# Side-chain replacements in a minibinder against an HTH gntR-type domain-containing protein

The starting design is a helical minibinder of 87 residues that rests its third and fourth helices against the target, an HTH gntR-type domain-containing protein. All structures and binding outcomes here are computational predictions, and none comes from an assay.

Target sequence: MVIEFDPTQPKWTQIADDLRAKIASGEYPPRTLISEVQLERDYGVARITVRKATAALREEGLITTTPGMGSFVAG

Starting design: SREREELEKLFRDPKFLRAFAESMAEALRKYGEKADRKPIYEEVVIRVEKKAGLSDVMTERVADFLDENGKVFWPVFLNFAKELLNQ

Binder helix 4 meets the target's loop residue Pro10 and the helical Lys11 and Trp12 that follow it. Binder helix 3 lies against a target helix bearing Arg47, Ile48 and Lys52. Each trial alters the incumbent, the best binder design so far, and is compared with it.

## Trial 1: p.Val45Ile and p.Ile46Phe

The predicted outcome of p.Val45Ile with p.Ile46Phe is a loss of target engagement. In binder helix 3, Val45 packs against target Ile48 and Ile46 grazes it. The variant cannot be placed reliably; added bulk may crowd Ile48, but neither replacement is tested alone.

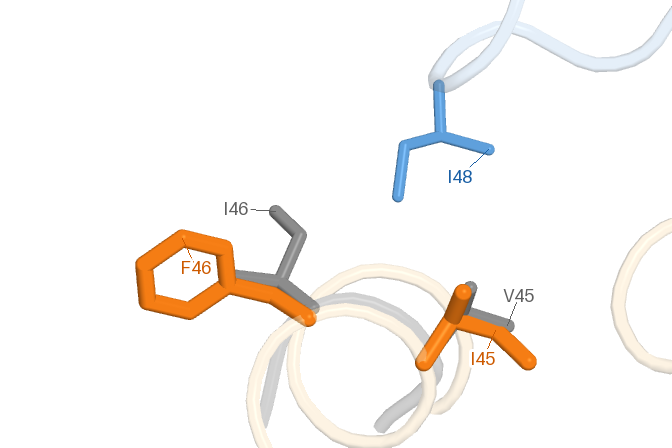
Replacements p.Val45Ile and p.Ile46Phe beside target Ile48, with old side chains gray, new ones orange and target residues blue. Here and below, any dashes link polar atoms that lie close in one sampled model; some don't hold up in repeat predictions, and the text doesn't count them.

## Trial 2: p.Thr59Lys

One would expect the p.Thr59Lys variant to bind far more weakly than the incumbent. Binder Thr59, in helix 4, brushes target Ile48 and Lys52. No dependable pose emerges with lysine, whose long, positive side chain may repel Lys52.

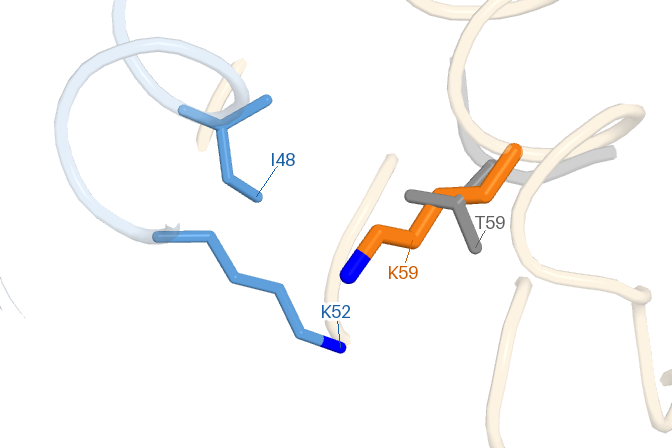
Replacement p.Thr59Lys beside target Ile48 and Lys52.

## Trial 3: p.Asp56Trp

Benchmarked against the incumbent, p.Asp56Trp ranks far lower for predicted binding. Binder Asp56, in helix 4, packs against target Pro10 and Trp12, hydrogen-bonds to Trp12 and forms a salt bridge with Lys52. The variant's placement is uncertain, plausibly because an indole cannot replace the carboxylate linking both target patches.

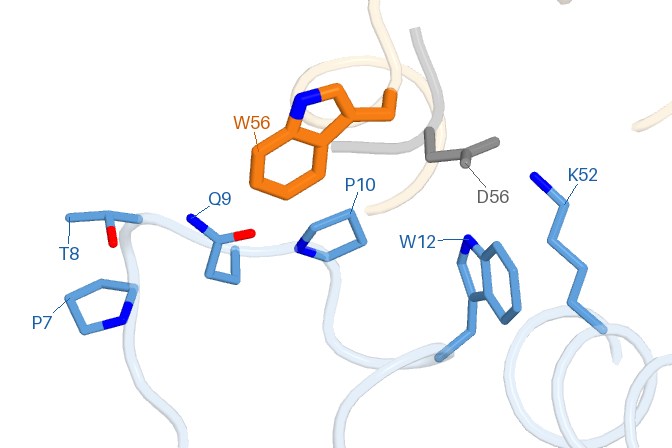
Replacement p.Asp56Trp near target Pro10, Trp12 and Lys52.

## Trial 4: p.Glu49Tyr

The p.Glu49Tyr replacement is expected to weaken the complex greatly. Binder Glu49, in helix 3, forms a salt bridge with target Lys52. Neutral tyrosine cannot supply that charge, which may explain why no clear binding mode appears.

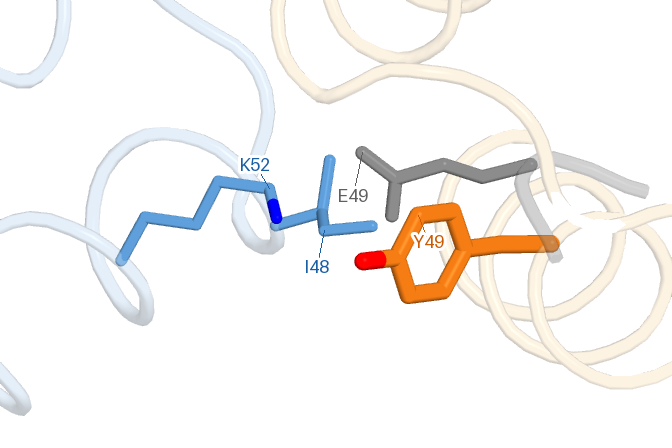
Replacement p.Glu49Tyr beside target Ile48 and Lys52.

## Trial 5: p.Ala21Gly and p.Glu60Asp

The mutant carrying p.Ala21Gly and p.Glu60Asp should, by prediction, bind far less avidly than the incumbent. Binder Glu60, in helix 4, packs against target Pro10 and Lys11 and hydrogen-bonds to the backbone of Lys11 and Trp12. Binder Ala21 makes no lasting target contact, though glycine could loosen helix 2, where it sits. Without a reliable pose, the cause remains open.

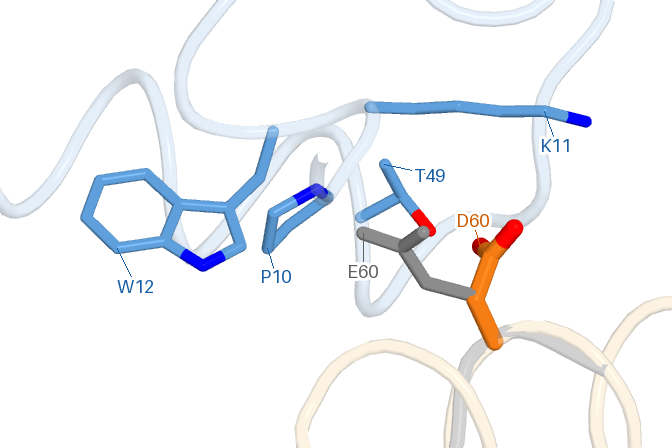
Replacement p.Glu60Asp, overlaid on the earlier pose, near target Pro10, Lys11 and Trp12.

## Trial 6: p.Ile46Met and p.Glu60Arg

For target engagement, the computed outcome of p.Ile46Met with p.Glu60Arg is a large loss. The new contacts are unresolved. Arginine at binder position 60 probably forfeits the backbone hydrogen bonds and repels target Lys11, although methionine near target Ile48 may contribute.

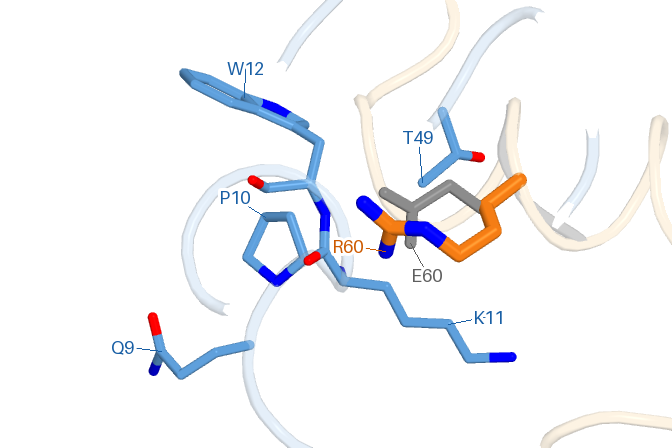
Replacement p.Glu60Arg, overlaid on the earlier pose, near target Pro10, Lys11 and Trp12.

## Trial 7: p.Ile46Phe and p.Glu60Trp

One would expect p.Ile46Phe with p.Glu60Trp to give much weaker binding than the incumbent's. Aromatic rings replace both a light contact with target Ile48 and the carboxylate that holds the target backbone. Either could explain the lack of a settled pose.

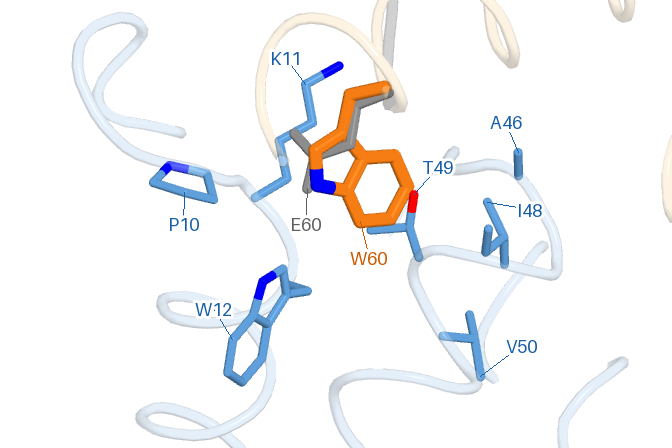
Replacement p.Glu60Trp, overlaid on the earlier pose, near target Lys11, Trp12, Ile48 and Thr49.

## Trial 8: p.Lys38Ser and p.Asp64Asn

Against the incumbent, p.Lys38Ser with p.Asp64Asn ranks far lower for modelled binding. Binder Lys38 (helix 3) only skims target Glu40, whereas binder Asp64 (helix 4) forms a salt bridge with target Lys11. The variant has no trustworthy placement. Neutralizing Asp64 seems the likelier cause, but it is not isolated.

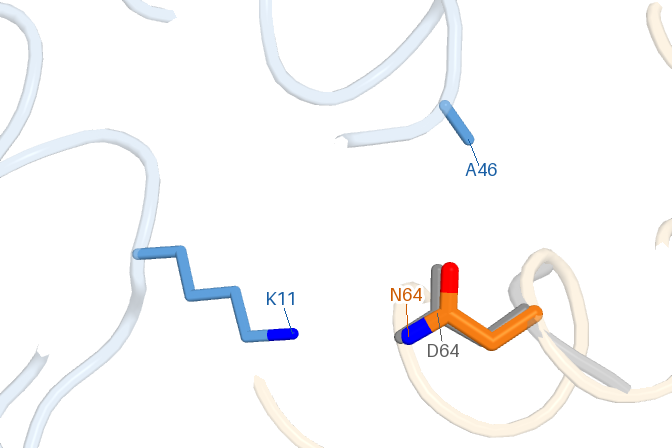
Replacement p.Asp64Asn, overlaid on the earlier pose, beside target Lys11 and Ala46.

## Trial 9: p.Asp56Gly

The p.Asp56Gly replacement is expected to destabilize the complex severely. Glycine offers no side chain to target Pro10, Trp12 or Lys52, and the pose becomes uncertain. Since both shrinking and enlarging this residue fare badly, aspartate's own chemistry probably matters.

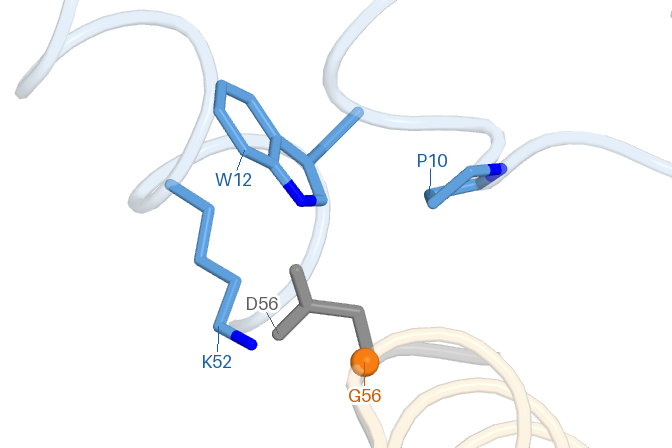
Replacement p.Asp56Gly beside target Pro10, Trp12 and Lys52.

## Trial 10: p.Ala52Ile and p.Glu60Asp

With p.Ala52Ile and p.Glu60Asp, the mutant is predicted to bind far less avidly than the incumbent. Binder Ala52, in helix 3, has no persistent target contact, but isoleucine might disturb the fold, while aspartate shortens the reach toward target Lys11 and Trp12. No credible pose is available to distinguish these effects.

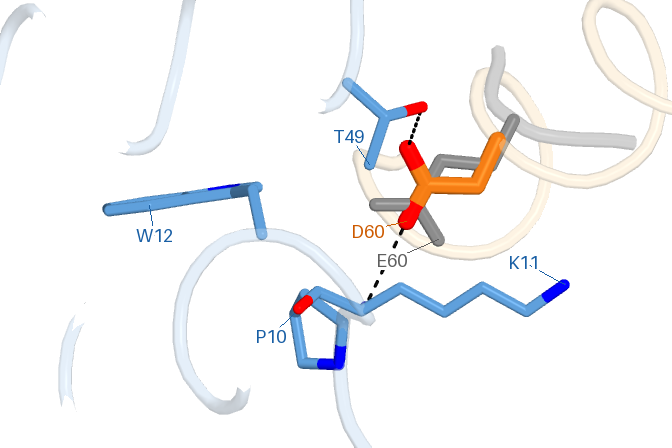
Replacement p.Glu60Asp near target Pro10, Lys11, Trp12 and Thr49.

## Trial 11: p.Thr59Arg

The modelled outcome of p.Thr59Arg is a loss of engagement. Threonine's light contacts with target Ile48 and Lys52 give way to an undefined pose. The penalty is milder than with lysine, but both suggest that long cations suit this site poorly.

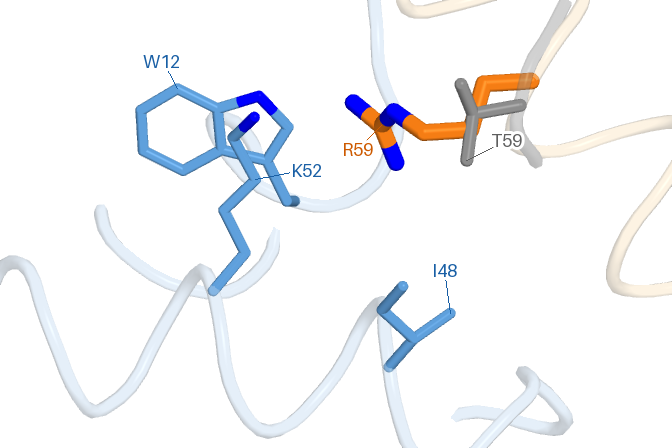
Replacement p.Thr59Arg beside target Trp12, Ile48 and Lys52.

## Trial 12: p.Ala63Leu

One would expect the p.Ala63Leu variant to hold the target far more weakly than the incumbent does. Binder Ala63, in helix 4, just reaches target Ala46 and Ile48. Leucine yields no convincing arrangement, perhaps because the space is too tight.

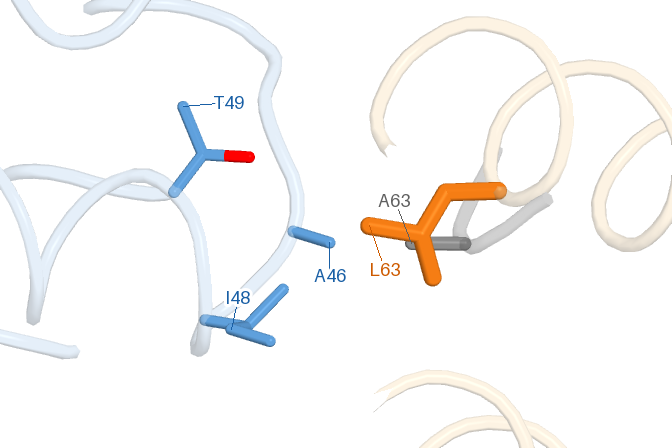
Replacement p.Ala63Leu beside target Ala46, Ile48 and Thr49.

## Trial 13: p.Glu49Asp and p.Asp64Tyr

Compared with the incumbent, p.Glu49Asp with p.Asp64Tyr ranks far lower for computed binding. The acid paired with target Lys52 is shortened, and the one paired with target Lys11 is removed. Disrupting either salt bridge could account for the indeterminate pose.

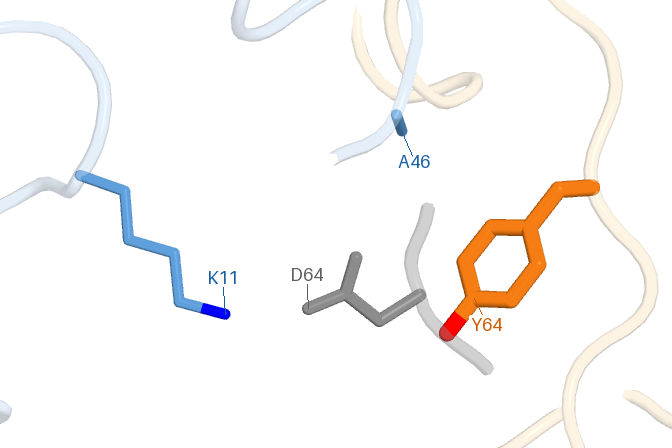
Replacement p.Asp64Tyr, overlaid on the earlier pose, beside target Lys11 and Ala46.

## Trial 14: p.Glu3Gly and p.Glu60Trp

Together, p.Glu3Gly and p.Glu60Trp are expected to weaken the complex sharply. Binder Glu3, in helix 1, merely grazes target Pro7. Both variants bearing binder Trp60 lack a reliable pose, which implicates the lost backbone hydrogen bonds without isolating them.

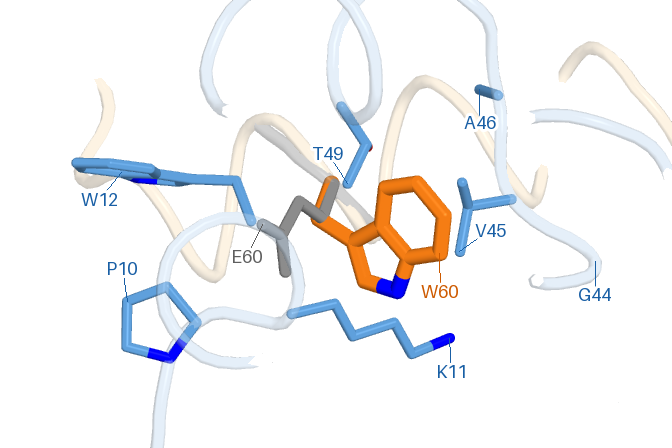
Replacement p.Glu60Trp, overlaid on the earlier pose, near target Pro10, Lys11, Trp12 and Ala46.

## Trial 15: p.Val57Ile

The p.Val57Ile mutant should, as modelled, bind more avidly than the incumbent. In binder helix 4, Val57 packs against target Pro10; isoleucine keeps that contact and also reaches target Gln9. Its extra carbon apparently covers more of the loop. This variant replaces the starting design as the incumbent.

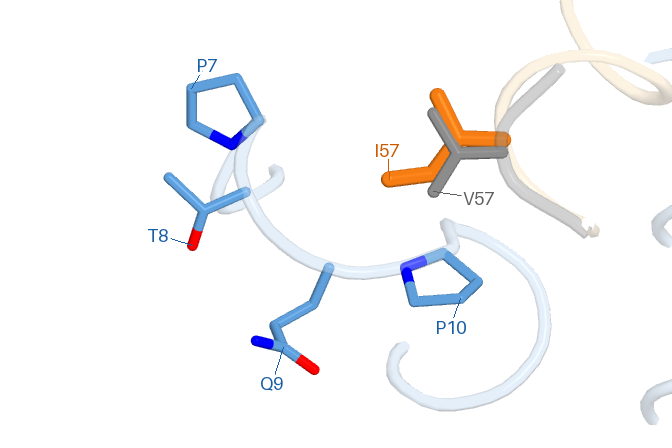
Replacement p.Val57Ile beside target Pro7, Thr8, Gln9 and Pro10.

## Trial 16: p.Asp56Arg and p.Glu60His

The predicted result of p.Asp56Arg with p.Glu60His is a large loss of engagement. In the incumbent, binder Asp56 and Glu60 retain their original contacts, and Glu60 also rests against target Thr49. The variant cannot be positioned with confidence, plausibly because both carboxylates vanish and arginine would face target Lys52.

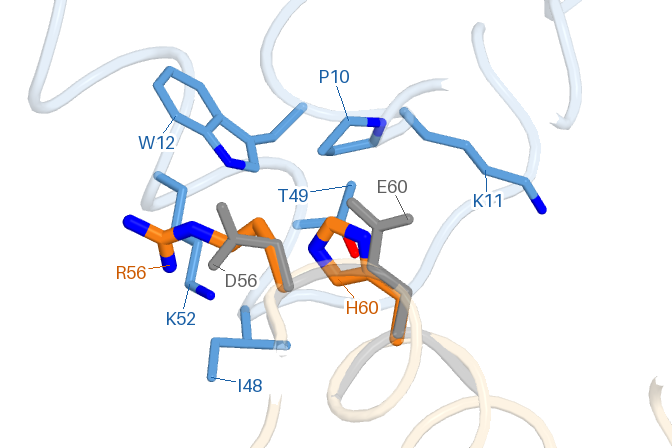
Replacements p.Asp56Arg and p.Glu60His, overlaid on the earlier pose, near target Lys11, Trp12 and Lys52.

## Trial 17: p.Glu42Asn and p.Ile46Glu

One would expect p.Glu42Asn with p.Ile46Glu to give tighter binding than the incumbent's. In binder helix 3, Asn42 packs against target Arg47, as Glu42 does. Where binder Ile46 hardly meets target Ile48, Glu46 packs against it and forms a salt bridge with target Arg51. Binder Thr59 also settles against Ile48. The added charge pair is a plausible explanation, although the replacements are not tested separately. Both are carried forward.

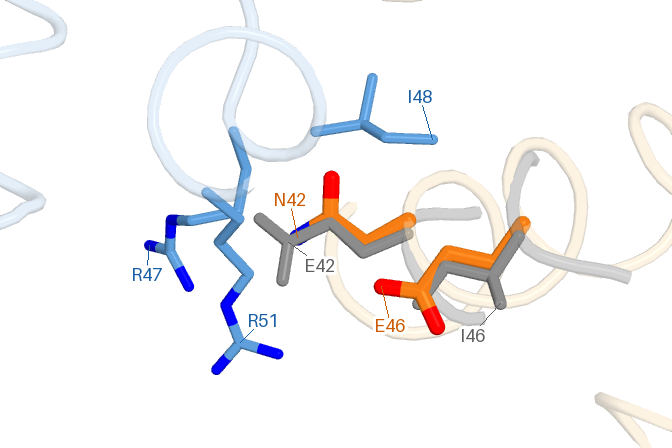
Replacements p.Glu42Asn and p.Ile46Glu beside target Arg47, Ile48 and Arg51.

## Trial 18: p.Glu60Asp and p.Arg61Tyr

Benchmarked against the incumbent, p.Glu60Asp with p.Arg61Tyr ranks higher for predicted binding. Binder Asp60 keeps the packing and backbone hydrogen bond with target Lys11 but gives up Pro10, Trp12 and Thr49. Next to it in helix 4, Tyr61 brushes target Pro7, whereas Arg61 has no consistent target contact.

Elsewhere, target Arg47 gains a backbone hydrogen bond with binder Asn42 and salt bridges with binder Glu43 and Glu46, while binder Val45 and Thr59 stop packing against target Ile48. This suggests a shift in seating that favors Arg47. Because p.Glu60Asp also appears in two heavy losses, its effect may depend on the accompanying residues, or its partners there may be responsible. Both replacements are kept.

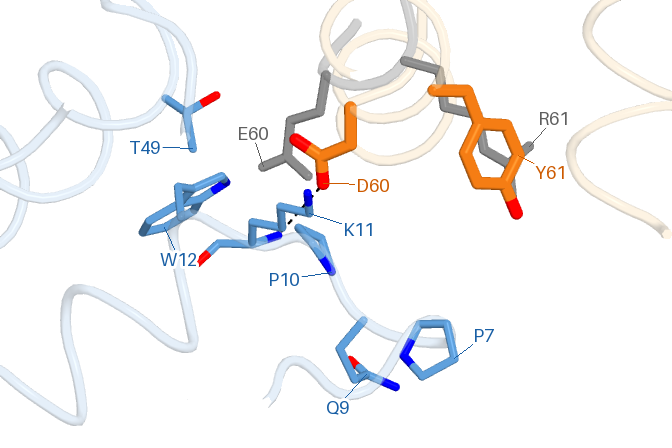
Replacements p.Glu60Asp and p.Arg61Tyr near target Pro7, Pro10, Lys11 and Trp12.

## The final design

The best design combines p.Glu42Asn, p.Ile46Glu, p.Val57Ile, p.Glu60Asp and p.Arg61Tyr. It ranks far above the start for predicted binding, and its interface is modelled with confidence.

Final sequence: SREREELEKLFRDPKFLRAFAESMAEALRKYGEKADRKPIYNEVVERVEKKAGLSDIMTDYVADFLDENGKVFWPVFLNFAKELLNQ

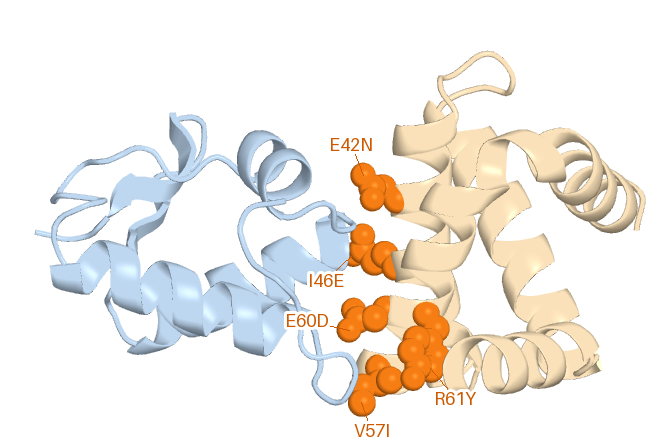
The final complex, with the target pale blue, the binder pale orange and side chains that differ from the start as orange spheres.

## What the target wants from a binder

The predictions favor an acidic face matched to the target's basic residues. Binder Glu43 and Glu46 pair with target Arg47, binder Glu49 and Asp56 with target Lys52, and binder Asp64 with target Lys11. Hydrogen bonds complete the pattern: binder Asp56 engages target Trp12, an acid at binder position 60 holds the target's Lys11 backbone, and the binder's neutral, polar Asn42 reaches target Glu40 and the Arg47 backbone.

For packing, they favor isoleucine at binder position 57 against target Gln9 and Pro10, while the binder's glutamates at 46 and 49 cover target Ile48.

Single replacements in the binder argue against losing the acids at 49 and 56, placing long cations at 59, or enlarging Ala63 to leucine. Paired replacements argue, less directly, against removing the acids at 60 and 64 or introducing phenylalanine or methionine at 46.